Researcher: The target is a bacterial PemK/MazF family toxin from a type II toxin-antitoxin system.

Target sequence: MRKGTILFHPSFEFTNGEIGRKYLIILNSPVIKNLEPYLFCKTTSQSQNKPQTPGCHAEKNLYCIDAKFDFFLKKTWVQFFEIYEANYEELIKQHFELGIEVKGELRTETISAIINCIKKSDDVSAYHLSLLK

Starting minibinder sequence: QSLNGYSLKELLKALEEDDDDFEDVIEALEKKAEKSIFISPDEIRQFAEAIGPEGLKRLIRLFIENGEFDDN

In silico complex, binder last:
Amino acid sequence: MRKGTILFHPSFEFTNGEIGRKYLIILNSPVIKNLEPYLFCKTTSQSQNKPQTPGCHAEKNLYCIDAKFDFFLKKTWVQFFEIYEANYEELIKQHFELGIEVKGELRTETISAIINCIKKSDDVSAYHLSLLK
Amino acid sequence: QSLNGYSLKELLKALEEDDDDFEDVIEALEKKAEKSIFISPDEIRQFAEAIGPEGLKRLIRLFIENGEFDDN
Repeated sequence: MRKGTILFHPSFEFTNGEIGRKYLIILNSPVIKNLEPYLFCKTTSQSQNKPQTPGCHAEKNLYCIDAKFDFFLKKTWVQFFEIYEANYEELIKQHFELGIEVKGELRTETISAIINCIKKSDDVSAYHLSLLK
Repeated sequence: QSLNGYSLKELLKALEEDDDDFEDVIEALEKKAEKSIFISPDEIRQFAEAIGPEGLKRLIRLFIENGEFDDN
């Protein structure tokens, strides 16, 4: 898997303990032999209180994907307020045990714009920034 | 020499009996994964090289338990 991969997680556990279906975006292409983790973030199509202009909204830790040019049928927000980590083995276990599947891939220009937007955020750790190359 | 065509159980047994088969087991797993979308050959090799024979045995057991790469 490489940056821009779209995952579907049928049993994603939210911070509040609720379980639900979620599309996730892989943010990096890790050097697995160095034991670098995959980084990923959630998406949502819930538009209430979201910026409607396509593109970067780094002050809100959101990137708005217009449905015209990528996998998603509806306007979708990449939520990078919280960036998740999983090493290769953990991700393989989630695939088998929780049913995570690859569903598609963002266009190169879209994932590049998302990464550049994340780099503008004040809320992303130096460690995560180092892995977004 | 080549372990291509071995079942996952045969690969696990080969690795349990002799760590010298490590590279041949990796190559056989790469062949099994060549058409996989989620589990790519390059990722298998990189991970195996990082974790060594004991970690590779663990990964193969995970594949066996979940029926991945079964020839049926």

Modeller: All the structures and binding outcomes here are computed predictions, not measurements.

Researcher: The first mutant is F47W+I51M, in binder helix 3. F47 rests against the target's I32, Y88 and E89, while I51 only grazes its L35. Would this strengthen the grip?

Modeller: No, predicted binding stays roughly where it was, so the starting sequence remains the working design. W47 meets the same target residues and M51 still grazes L35. Binder L59 gains contact with target Y88, while binder A50 loses L35. The larger ring seems tolerated here without adding much.

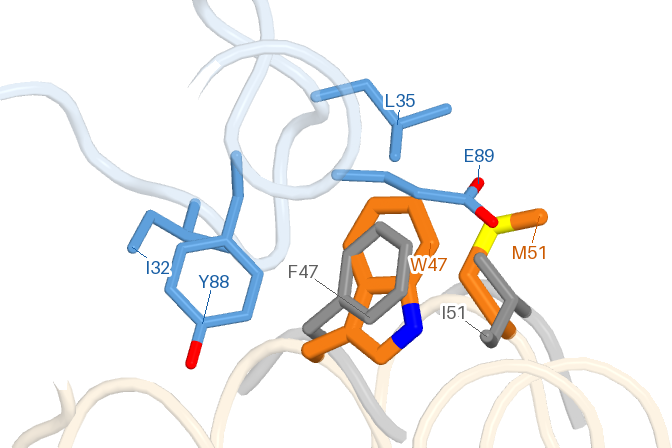
F47W+I51M beside target I32, L35, Y88 and E89, with old side chains gray, new ones orange and target residues blue. Only one of the repeated predictions is pictured each time, with dashes for its possible hydrogen bonds; the text follows the consensus of the predictions, so the two can differ.

Researcher: Binder Q46 lies against target I32 and K33 and hydrogen-bonds to their backbone, and N66, in helix 4, touches target F96. How does Q46F+N66I stack up against the working design?

Modeller: Behind it, by prediction. The mutant has no reliable placement, so its contacts are unknown. Phenylalanine cannot make glutamine's side-chain hydrogen bonds, a plausible cost, though N66I may contribute.

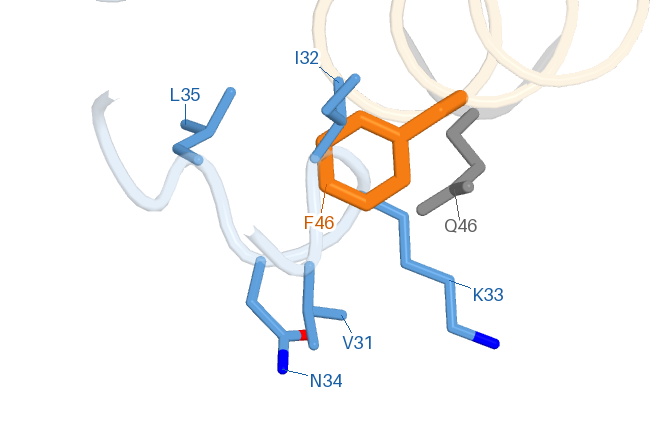
Q46F laid onto the earlier design's pose, near target I32, K33 and L35.

Researcher: In a binder loop, I37 contacts target V102 and S40 skims target Y88. Is I37P+S40T an improvement or a regression?

Modeller: Neither; it is predicted to perform on par and is not kept. P37 hardly reaches V102 and T40 has no consistent contact, suggesting that the original side chains contribute little at this stage.

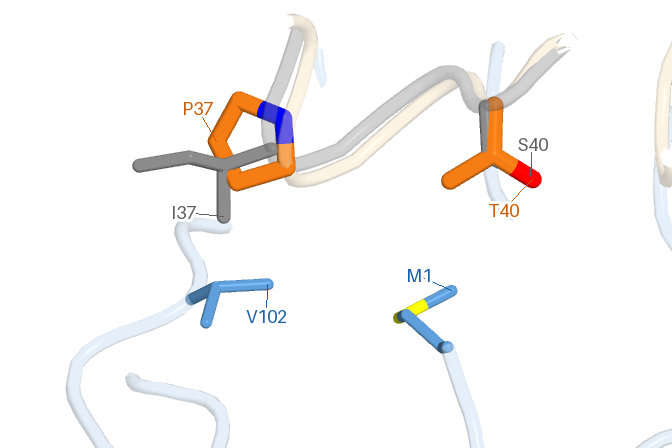
I37P+S40T with target M1 and V102.

Researcher: F22, in binder helix 2, has no consistent target contact, and I51 grazes target L35. Would F22L+I51K disrupt binding?

Modeller: No, it enhances predicted binding and becomes the working design. The contacts don't explain why. L22 has no steady partner, K51 still grazes L35, and binder F47 and A50 lose target I32 and L35, respectively.

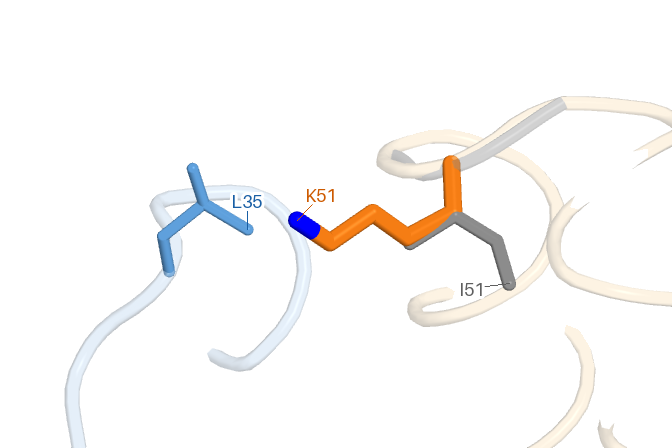
I51K beside target L35.

Researcher: The binder's loop residue F38 nestles among target M1, L91, I92, H95, I100 and V102, and its F47 now rests on target Y88 and E89. Is F38H+F47I a weaker or stronger partner?

Modeller: Much weaker, the prediction suggests, with no dependable binding arrangement. A polar histidine may suit that largely hydrophobic patch poorly, and isoleucine lacks the flat ring that lay against Y88. Either could be responsible.

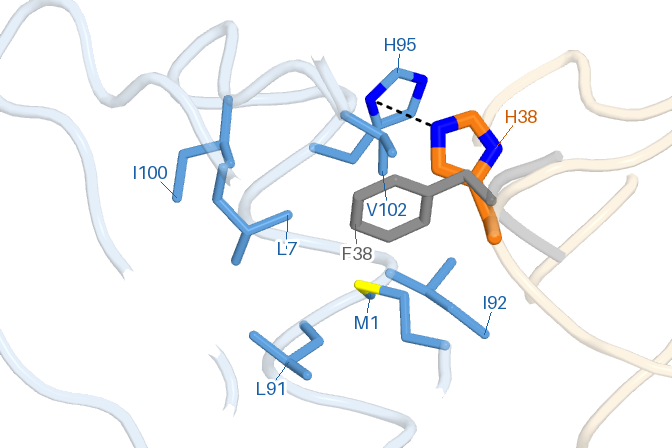
F38H among target M1, L91, I92, H95, I100 and V102.

Researcher: F38L+I44M changes that same loop phenylalanine along with helix 3's I44, which brushes target Y88. Would it be a step backward?

Modeller: No, a large step forward in predicted binding, and both substitutions join the working design. L38 contacts just H95 and V102 on the target, M44 still brushes Y88, and binder I39 gains a backbone hydrogen bond to Y88. Perhaps the smaller, still hydrophobic leucine lets the loop settle better, but its effect cannot be separated from methionine's.

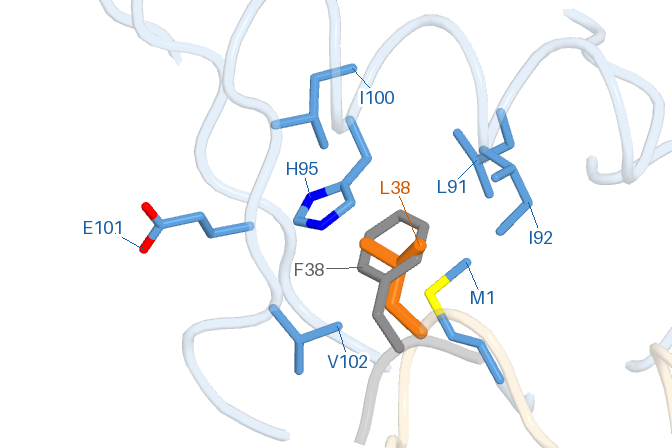
F38L with target M1, I92, H95, I100 and V102.

Researcher: Binder F47 sits on target Y88 and E89, and E68, in the binder's last loop, leans on target F96. Would F47Y+E68Q tighten the grip?

Modeller: No, the modelled grip weakens greatly. Y47 keeps its partners and adds a hydrogen bond to E89, and Q68 stays on F96. Binder I39, A50 and L59 gain packing, but I39 loses its backbone bond to target Y88. That bond, or the charge at 68, may be worth more than the additions.

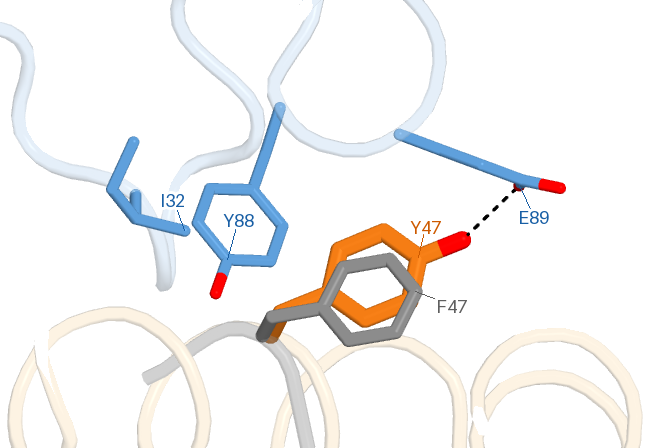
F47Y beside target I32, Y88 and E89.

Researcher: Binder L38 touches target H95 and V102, with F47 still on target Y88 and E89. How does L38F+F47W compare with the working design?

Modeller: Far behind in predicted binding, and it cannot be placed with confidence. Since tryptophan was tolerated earlier, suspicion falls on the return to phenylalanine at 38, although the two bulky rings may behave differently alongside the substitutions adopted since.

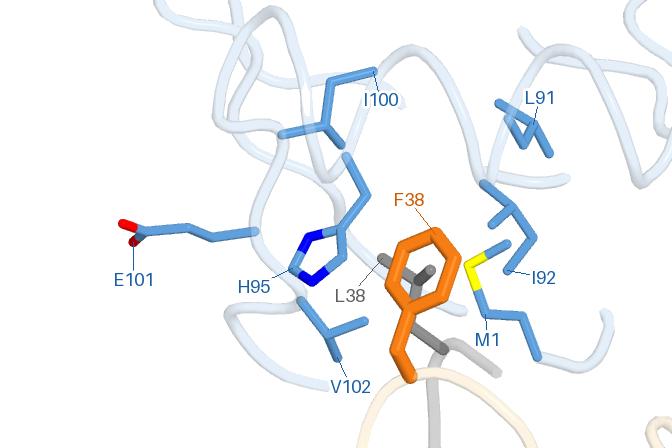
L38F among target M1, I92, H95, I100 and V102.

Researcher: Besides its backbone bond to target Y88, the binder's loop residue I39 contacts target I92. Binder Q46 bonds to the backbone of target I32 and K33. Is I39Y+Q46V an improvement or a regression?

Modeller: A large predicted regression. Y39 keeps both interactions, reaches target H95 and F96, and hydrogen-bonds to H95. V46 still touches I32 and K33 but cannot bond to them. Losing those polar links is a likely cost, unless tyrosine's bulk is itself a problem.

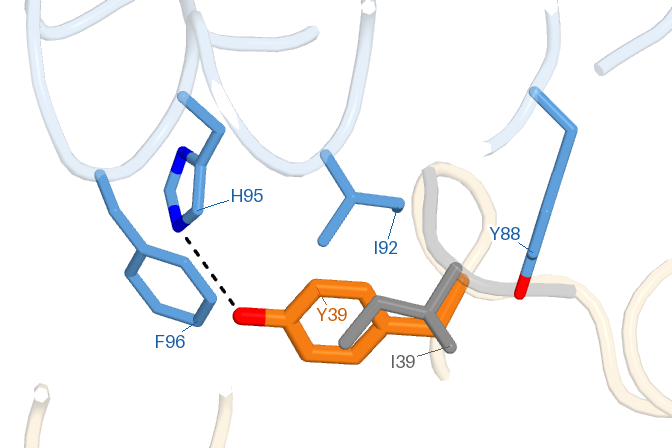
I39Y with target Y88, I92, H95 and F96.

Researcher: In binder helix 4, R58 forms a salt bridge with target E89, and L62 lies against target I92, K93 and F96. Would R58D+L62Y disrupt binding?

Modeller: Yes, predicted binding is badly disrupted, and no trustworthy pose emerges. Aspartate would put a negative charge near E89, and tyrosine might crowd the target helix where leucine fitted.

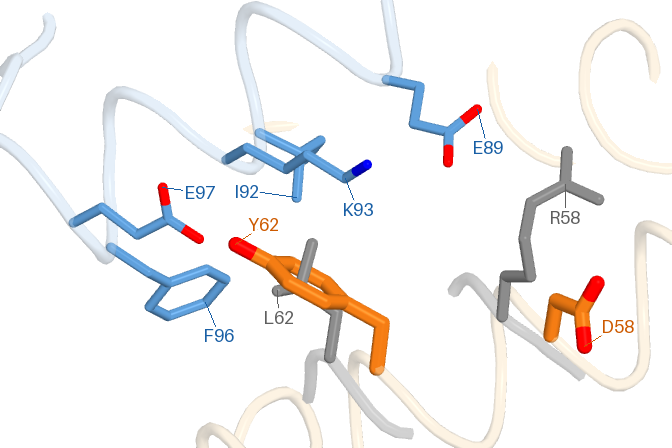
R58D+L62Y near target E89, I92, K93 and F96.

Researcher: Binder I37 and L38 both touch target V102, and L38 also meets target H95. Does I37L+L38P make a weaker or stronger partner?

Modeller: Far weaker, as modelled. L37 only skims target F96, and P38 holds H95 alone. Binder I39 and L59 now lie against target Y88, but I39's backbone bond is gone. Proline's constrained backbone may bend the loop away from V102.

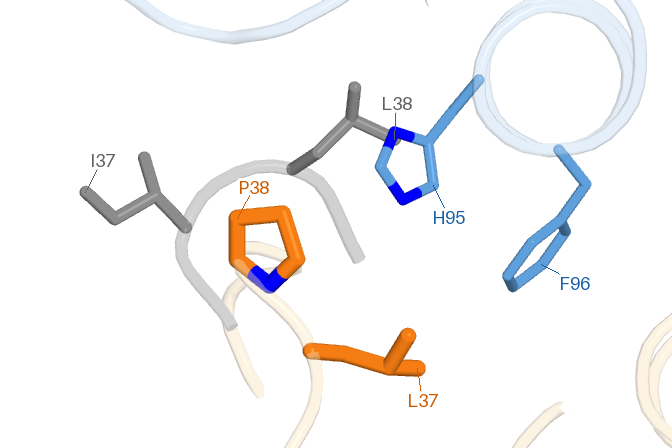
I37L+L38P near target H95 and F96, with the old binder laid onto the new pose.

Researcher: Binder M44 brushes target Y88, and binder E68 leans on target F96. Would M44F+E68F be a step backward?

Modeller: Yes, computed binding worsens sharply. Each phenylalanine keeps its predecessor's contact, but binder L38 loses target V102 and I39 loses its bond to Y88. A rigid ring at 44 might displace the nearby loop, though the change at 68 could also matter.

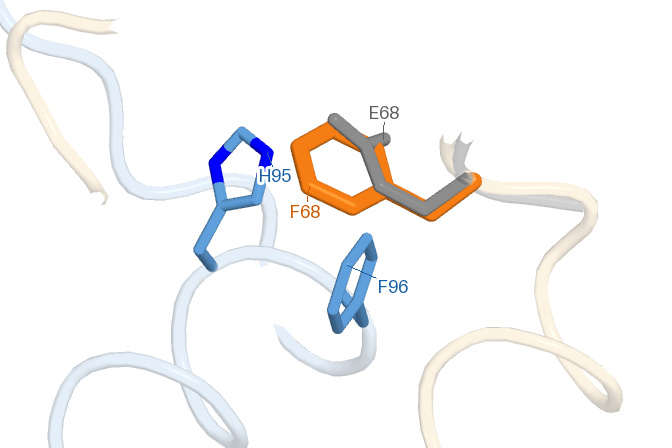
E68F beside target H95 and F96.

Researcher: Binder R58 pairs with target E89, while its neighbor L59 lightly touches target Y88 and I92. Would R58L+L59E strengthen the hold?

Modeller: No, the predicted hold is much weaker, with no reliable placement. Leucine cannot form the salt bridge, and glutamate would bring a charge close to hydrophobic residues and the like-charged E89. Both are plausible penalties.

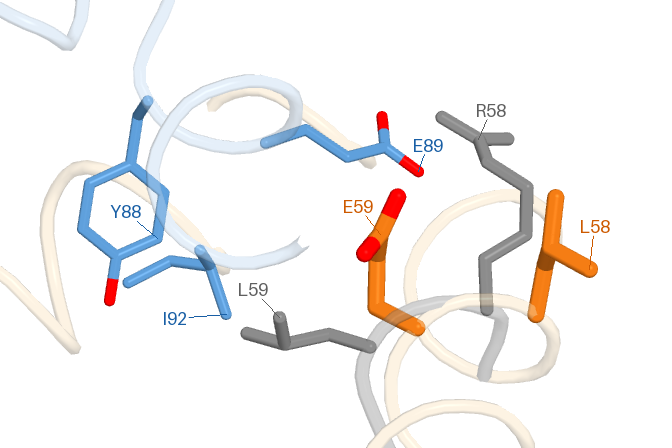
R58L+L59E laid onto the earlier design's pose, with target Y88, E89 and I92.

Researcher: M44Q+E68N puts amides at the binder positions that brush target Y88 and lean on target F96. How does it stack up?

Modeller: Far behind the working design, by prediction. Q44 and N68 keep those contacts, but the binder shifts. Its I37 leaves target V102, I39 loses the bond to Y88, and Q46 no longer packs against target I32. The original side chains may help position the binder in ways their direct contacts don't reveal.

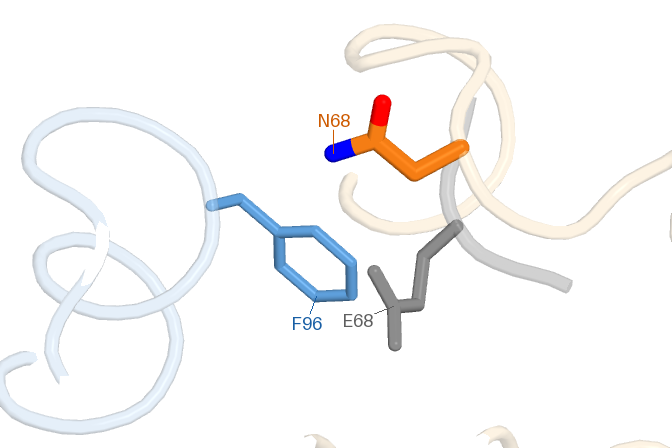
E68N beside target F96, with the old binder laid onto the new pose.

Researcher: Binder S40 now skims target M1 and Y88, and R58 bridges to target E89. Is S40Q+R58K an improvement or a regression?

Modeller: A large regression in modelled binding. Q40 only grazes target M1 and R2, and K58 has no steady partner. Binder L62 loses target I92 and K93, and I39's backbone bond disappears. Positive charge alone may be insufficient at 58, where arginine offers more reach and a broader bonding group, though S40Q may share the blame.

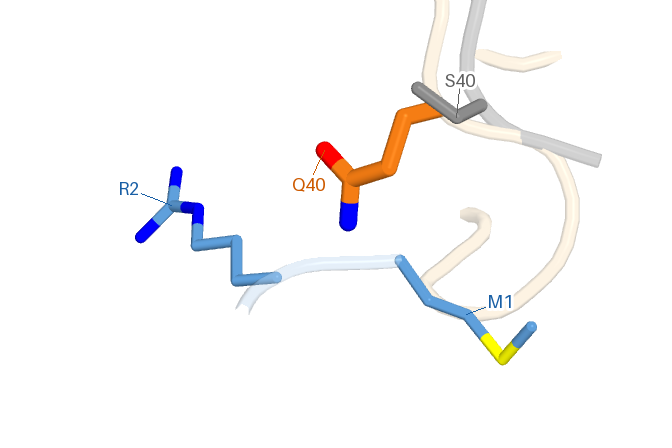
S40Q beside target M1 and R2.

Researcher: In binder helix 3, M44 brushes target Y88 and A50 sits against target K33. Would M44I+A50G disturb binding?

Modeller: Yes, severely, according to the prediction. I44 still brushes Y88, while G50 scarcely reaches target K33 and L35. Glycine removes a packing methyl group and tends to destabilize helices, and restoring isoleucine may undo part of the earlier gain.

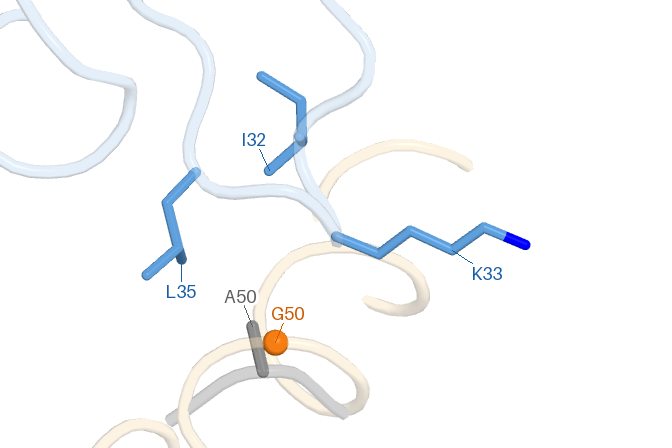
A50G with target I32, K33 and L35.

Researcher: Binder I37 contacts target V102. E43, in helix 3, lies against target I32 and Y88 and hydrogen-bonds to the target's Y38 and M1 backbone. Is I37L+E43M a weaker or stronger partner?

Modeller: Much weaker, it appears from the prediction. L37 keeps V102, and binder L38 gains target I100. M43 retains the packing but neither hydrogen bond, and binder Q46 loses its hold on target K33. Losing that polar network seems the likeliest cause.

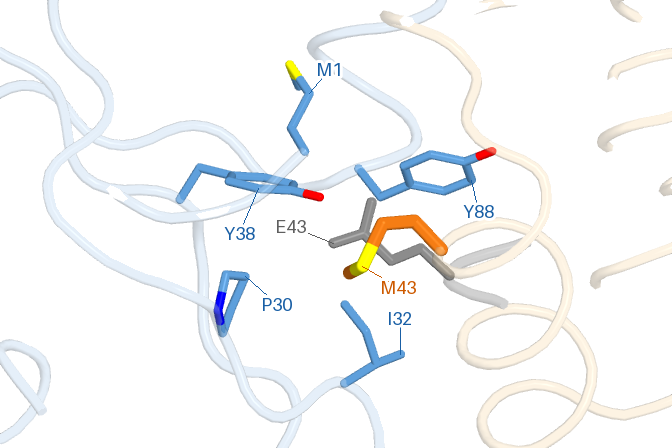
E43M among target M1, I32, Y38 and Y88.

Researcher: Which design comes out best overall?

Modeller: The one carrying F22L+F38L+I44M+I51K. It is predicted to bind far better than the start, with a confidently modelled interface.

Final sequence: QSLNGYSLKELLKALEEDDDDLEDVIEALEKKAEKSILISPDEMRQFAEAKGPEGLKRLIRLFIENGEFDDN

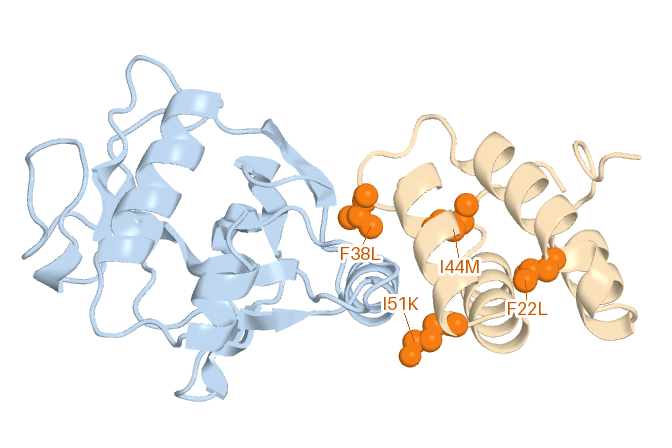
The final complex, with the target pale blue, the binder pale orange and the side chains of F22L+F38L+I44M+I51K as orange spheres.

Researcher: What does this target want from a binder?

Modeller: The predictions favor well-fitted hydrophobic packing flanked by specific polar links, although paired substitutions leave each position's role an inference. In the binder's loop, that means I37 and a modestly sized L38 against target V102, with I39 on target I92 and its backbone bonded to target Y88.

In helix 3, they favor hydrogen-bonding side chains: E43 for target M1 and Y38, and Q46 for the backbone of target I32 and K33. Alongside these sit a flexible, nonpolar M44, an aromatic F47 on target Y88 and a small A50 on target K33. In helix 4, R58 pairs with target E89, while binder L62, F63, N66 and the following loop's E68 gather around target F96.

They disfavor histidine, proline or a return to phenylalanine at binder position 38, nonpolar replacements at 43 and 46, glycine at 50, and giving up arginine at 58. Extra packing is a poor guide here, since several mutants that gain it while losing hydrogen bonds are predicted to bind far worse.